The target is a G8 domain-containing protein from Phaeodactylibacter sp., possibly a single domain of it.

Target sequence: MKNAILFSFFALFSCTTFAQNTWNGGTPGHEADWMEARNWSQQRVPGWNDNVVIPHLWHNNYPEIRTAVPAIAHLEVEGGARLAIKADGYLPINGSSTFNSGILLTGKIHNEGVLAITHTAQSAVDGNLANLAMQNNGRFTSDDQQSAYAYNGRR

Starting minibinder: SAAKLDLLRRYGRSLAVVAVQNKDEPEIVELVKSAAKAFAKKMGGKDPEKVDAAVEDVVKRAKAKPLSKDEKKKLYDEHADAYVKAVQ

This is the structural model for those sequences.
């Protein structure tokens, strides 16, 4: 048991360096498609080991989630950026003890679908601007018993 | 660590975008300062006055003249650097 825990911890430490996968968007014909690998800096749709970053973009399309997408480790939405989860969209965030939250939210989220965080070290959403940052007309759930947020959609 | 410093820099840059976009909204600028100090404290920062000053500087520079896209990008990056220094 002690050796198995040590190997698991060593393997997690060696394998828990999360990749940063940054949204670029703008692939012709698929400009806002989360599921389009070419829209991502890693040239792949984000997965379980990704810290997803949605940066402030000039004239580029921001991501739209219109289906269930693969789970990610953490989400950052930068100031001036946004994420839309449409009615059939589902974004699972596994979380990690490496991050203080499931989401670092300085930008905006408009959720009409499902946004679910299954594991957080401290809180579901970090950022003092959360009241300006999330418009939740869908389902938001987390292990810390947070319910859906209401966000007025203002800047 | 390098990952911690990168996160701090990215958050600082993100704050600068919000501050510049809302430079004429004093209540939002105060929220930006409050958020910046709260995050700095979580990251081990001990100088909230430097954090406030950095946010005030980026707002002042954004209000002094219209900025091009490239000038805004440079301003955001400069604030990110100032924020990291203010938190360390």

All structures and binding effects here are computed, not measured.

Following L to E at position 31, K to M at 69 and K to Q at 72, the complex shows improved predicted binding. Binder M69 keeps the lysine's contact with target W58, and Q72 now rests against that ring too. Position 31 gives up target L132, while binder V32 gains target L129. No single substitution can be credited, and all three enter the parent sequence.

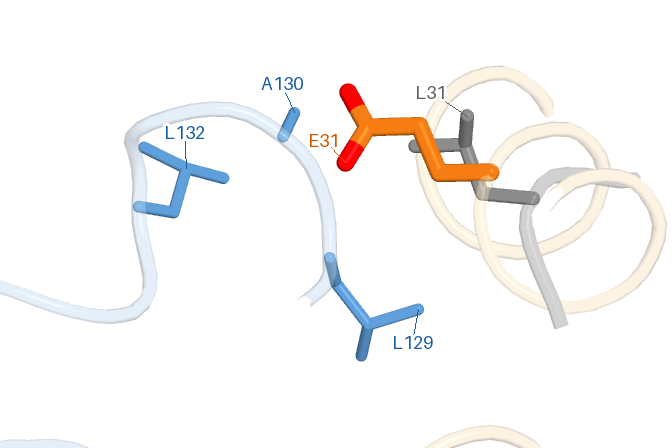
L to E at binder position 31 near target L129, A130 and L132, with the old side chain gray, the new one orange and target residues blue. Each close-up shows one of several predicted models, with close polar atoms joined by dashes; the discussion ignores those that don't recur across predictions.

The next variant tries S to R at position 14, E to I at 31 and Q to L at 72; modelled binding drops sharply. No reliable complex emerges, and the parent sequence stands. Binder S14 sits against target E78 and T106 and hydrogen-bonds to the G79 backbone, so arginine may simply be too large there.

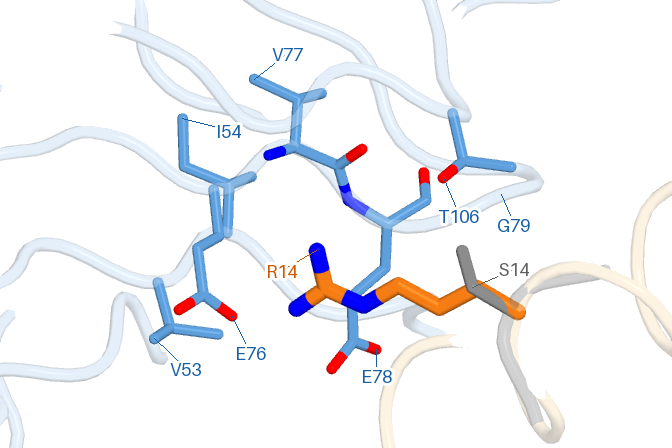
S to R at position 14, overlaid on the parent's pose, near target E78, G79 and T106.

With E to N at position 27, A to K at 38 and Y to F at 76, predicted affinity is up. Binder positions 27 and 38 have no lasting target contact before or after. F76 lies against target W58 as the tyrosine did, suggesting the hydroxyl is dispensable. The contacts do not explain the gain, but all three substitutions are kept.

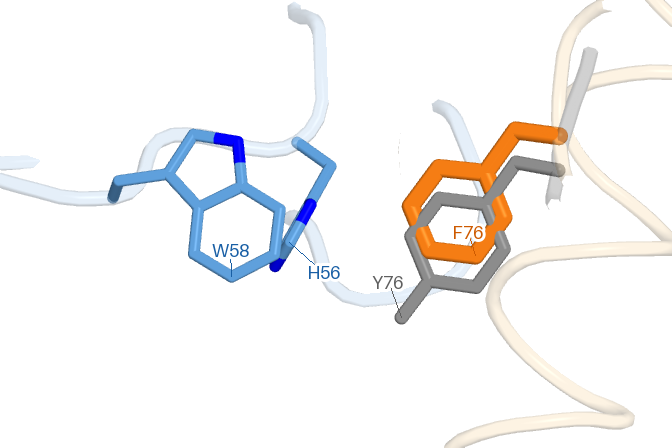
Y to F at position 76, beside target H56 and W58.

When L to I at position 7, Q to L at 21 and F to V at 39 are introduced, computed binding declines steeply. Binder L21 cannot make glutamine's hydrogen bond to target H56, and the smaller V39 loses target L104. The binder shifts, with I7 meeting target F99 and Q72 leaving target W58. The variant is dropped.

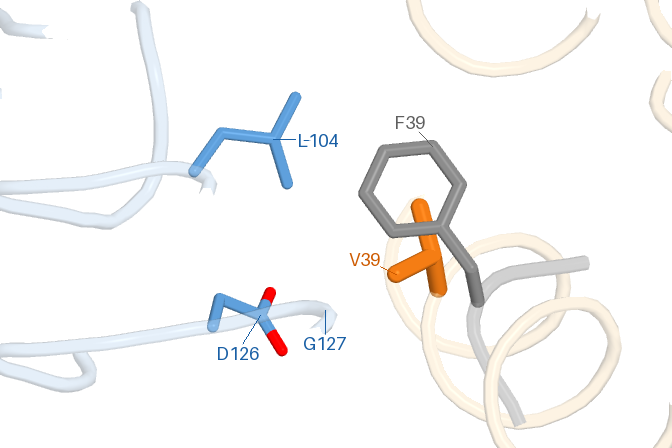
F to V at position 39, near target L104, D126 and G127.

With L to E at position 7, S to R at 14 and M to Q at 69, affinity will probably decrease greatly. The complex cannot be placed reliably, so nothing is kept. The recurrence of binder R14 strengthens the suspicion of crowding, although E7 may also put a negative charge near target E76.

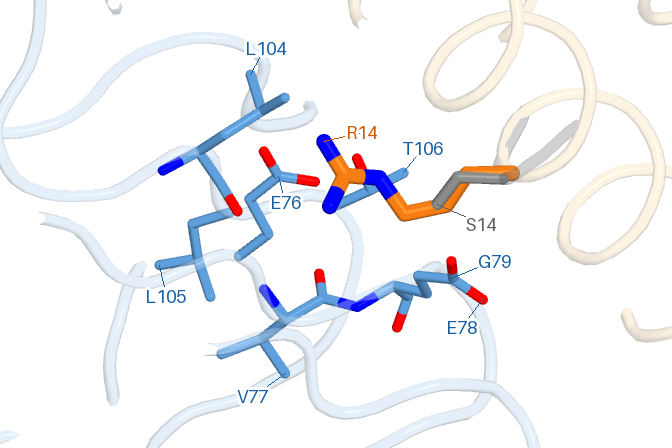
S to R at position 14, superimposed on the parent's pose, near target E76, E78, G79 and T106.

Given E to L at position 31, A to R at 35 and K to F at 42, the model expects diminished binding. Binder R35 reaches the backbone of target N128, but F42 trades a salt bridge with target D126 for contact with N100. The binder also loses hydrogen bonds from E31 to target N131 and from Y11 to the target's G127 backbone. The parent sequence stays.

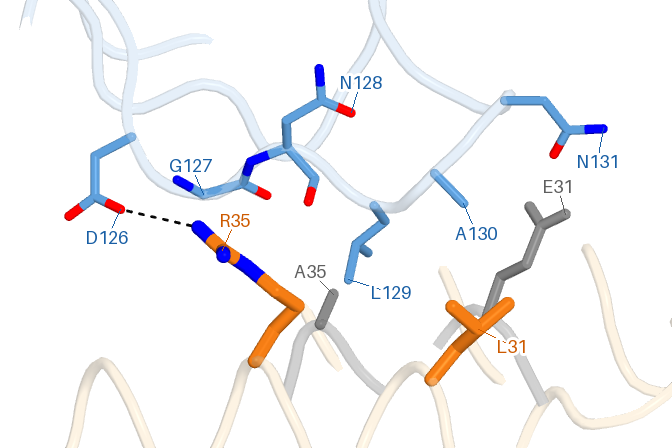
A to R at position 35 and E to L at 31, along target D126 to N131.

Following Y to W at position 11, R to N at 13 and F to R at 39, predicted binding is severely impaired. Binder W11 keeps target L104 but swaps the G127 hydrogen bond for one to T106. N13 loses the salt bridge with target E78. R39 pairs with target D126 yet abandons L104, hinting that charge is a poor replacement for nonpolar contact here. None is retained.

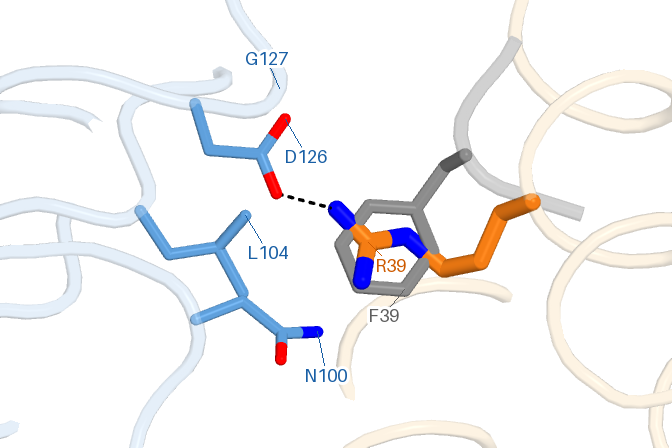
F to R at position 39, near target N100, L104 and D126.

Another variant tries L to N at position 7, Y to M at 11 and V to Y at 17; binding falls steeply, per the model. It yields no trustworthy pose and is set aside. Binder V17 normally nestles against target H56 and G79, where tyrosine may not fit, and M11 lacks the hydroxyl that could bond to target G127.

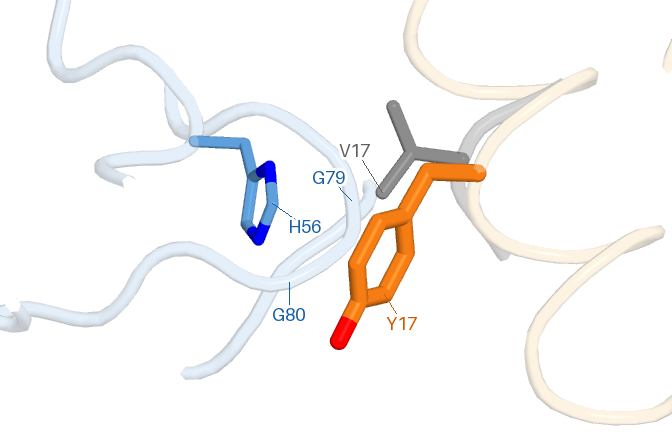
V to Y at position 17, beside target H56, G79 and G80.

For L to Q at position 15, Q to E at 21 and M to I at 69, predicted affinity is down. Binder Q15 only grazes target T106, like the leucine, and I69 still meets target W58. The clearer losses are the hydrogen bonds from binder position 21 to target H56 and from E31 to target N131. The parent sequence is unchanged.

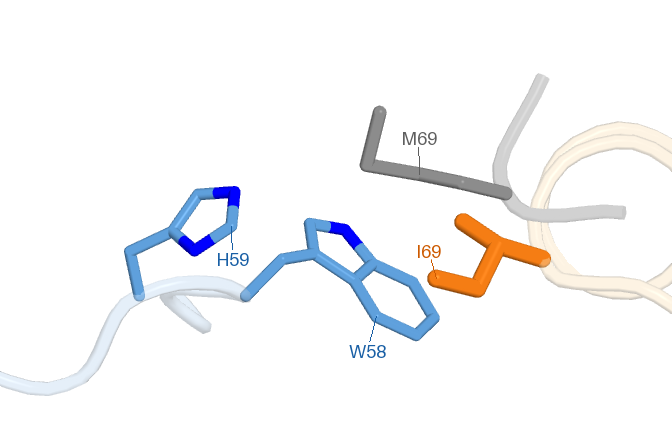
M to I at position 69, beside target W58 and H59.

When Y to F at position 11, V to S at 17 and V to L at 18 enter the parent sequence, modelled binding declines heavily. No dependable complex forms, and the variant is discarded. The binder's two valines cover the target's G79 loop, so reshaping both while removing the Y11 hydroxyl plausibly disturbs a close fit.

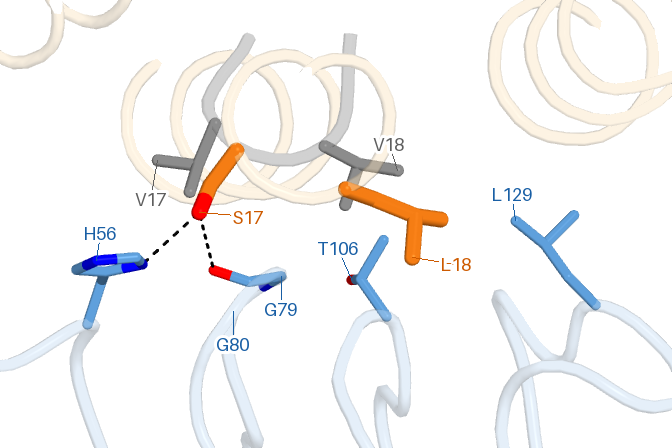
V to L at position 18 and V to S at 17, near target H56, G79, G80 and L129.

In the event of Q to S at position 21 and M to V at 69, affinity is expected to decrease. Binder S21 appears too short to reach target H56, and E31 slips off target L129. V69 still touches target W58, though a short, branched side chain may suit the ring less well than flexible methionine. Neither is kept.

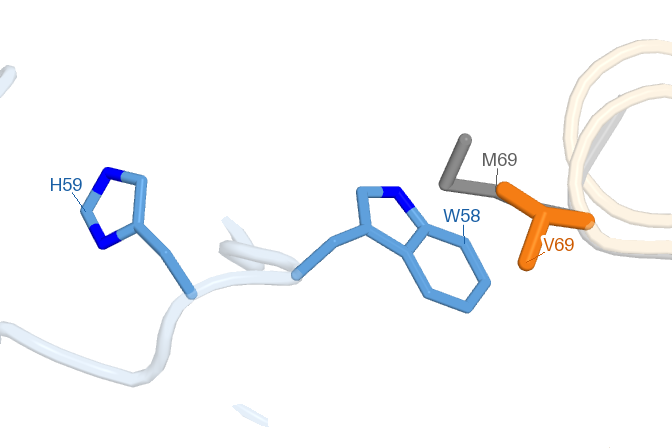
M to V at position 69, next to target W58 and H59.

Given Y to M at position 11 and F to Y at 39, the model anticipates weaker binding. Binder M11 holds target L104 but loses G127 and its backbone hydrogen bond, while Y39 only brushes target L104 and D126. The original aromatic pair seems to fit better and remains in place.

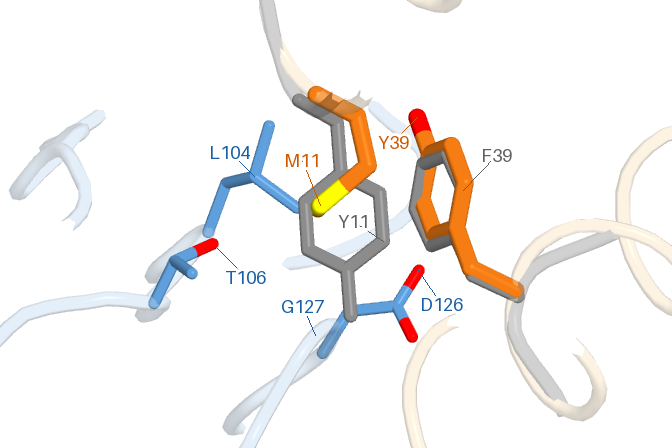
Y to M at position 11 and F to Y at 39, around target L104, T106, D126 and G127.

Following E to L at position 31 alone, the complex shows stronger predicted binding. Binder L31 lightly touches target L129, A130 and L132, and V18 gains L129. Hydrogen bonds to target N131, T106 and H56 disappear, so the contacts explain the gain poorly; leucine may just suit these nonpolar neighbours better than a charge. It is carried forward, and the earlier decline with L31 now points toward R35 or F42.

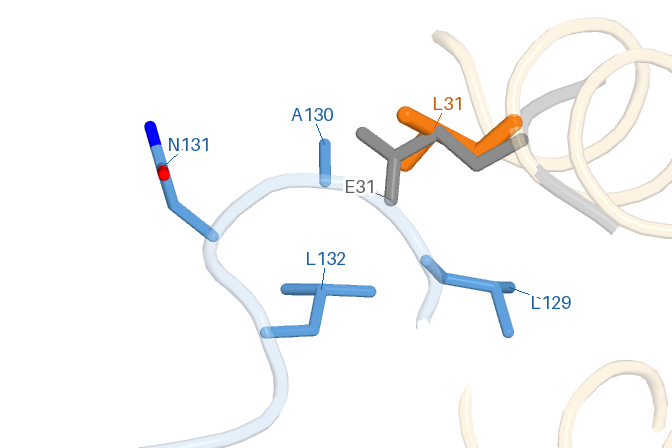
E to L at position 31, near target L129, A130, N131 and L132.

A further variant tries L to R at position 15, V to F at 18 and M to L at 69; computed binding drops markedly. Binder F18 leaves target G79 for L129 and L132, while L69 keeps target W58. R15 hydrogen-bonds to the target's G127 backbone and Y11 loses that bond, suggesting the larger residues displace useful contacts. The parent sequence holds.

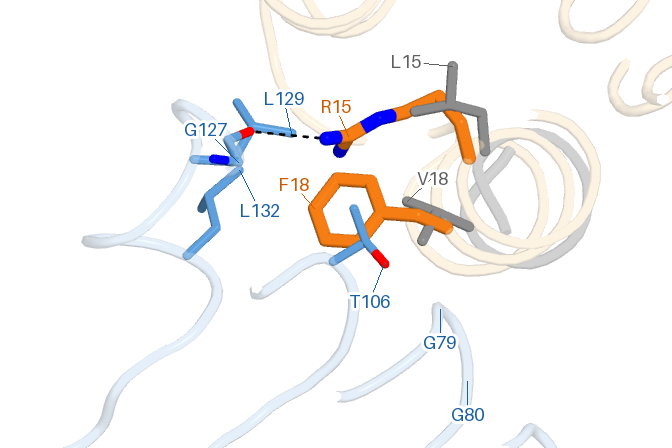
V to F at position 18 and L to R at 15, near target G79, T106, G127 and L129.

With L to Q at position 15, L to R at 31 and K to D at 42, the affinity prediction is lower. Binder Q15 contacts target L129, and R31 bonds to its backbone. D42, however, replaces the salt bridge to target D126 with a likely repulsion. Binder K38 picks up D126, apparently without compensating, and the variant is dropped.

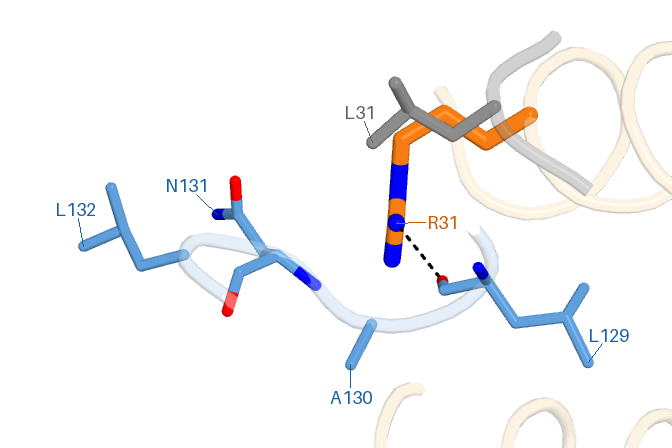
L to R at position 31, beside target L129, A130 and L132.

When S to G at position 14 and K to R at 42 are introduced, predicted binding improves. Binder R42 keeps the salt bridge with target D126, and its broader charged group also meets N100 and hydrogen-bonds to Q122. G14 gives up serine's bond to target G79 but may let the helix settle closer, since binder R10 gains target E78 and Y11 gains T106. Both are kept, their contributions unresolved.

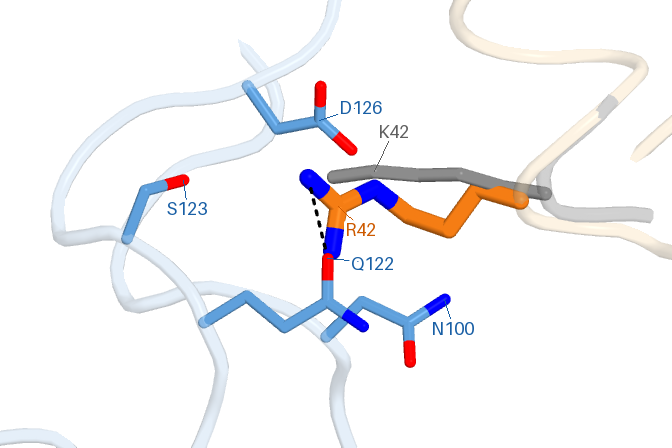
K to R at position 42, among target N100, Q122, S123 and D126.

With L to D at position 15, affinity will probably fall a long way. No credible pose remains, and the substitution is not kept. Binder L15 only skims target T106 and L129, but aspartate may bury a charge there or destabilize the binder's helix. Variants with glutamine or arginine here keep a pose, though they too fare worse.

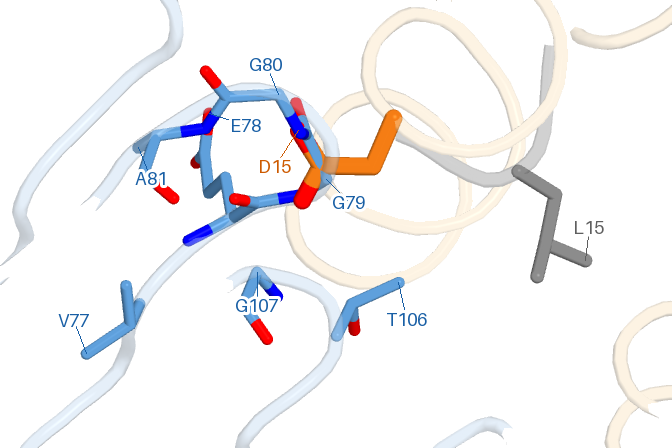
L to D at position 15, overlaid on the parent's pose, near target E78, G79 and T106.

The best design is the variant that adds G14 and R42, with a confidently modelled interface and far better predicted binding than the start: SAAKLDLLRRYGRGLAVVAVQNKDEPNIVELVKSAAKKFAKRMGGKDPEKVDAAVEDVVKRAKAKPLSMDEQKKLFDEHADAYVKAVQ

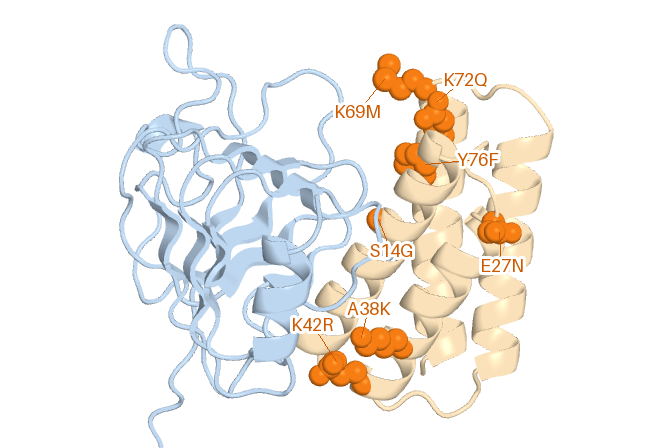
The whole final complex, with the target pale blue, the binder pale orange and side chains that differ from the start as orange spheres.

The predictions favor a binder with positive charges facing the target's acidic residues: R10 at target E76 and E78, and R42 at target D126. They favor aromatic Y11 and F39 over target L104, with the tyrosine bonded to the G127 backbone. The target's G79 loop appears to want small residues, namely binder G14, V17 and V18. Around target L129, nonpolar binder L15, L31, V32 and A35 are preferred, while target W58 is covered by binder M69, Q72, K73 and F76.

The clearest thing to avoid is aspartate at binder position 15. With less certainty, because these substitutions come in groups, the predictions also disfavor bulk at 14, 17 and 18, replacing Y11, Q21 or F39, and losing the positive charge at 42.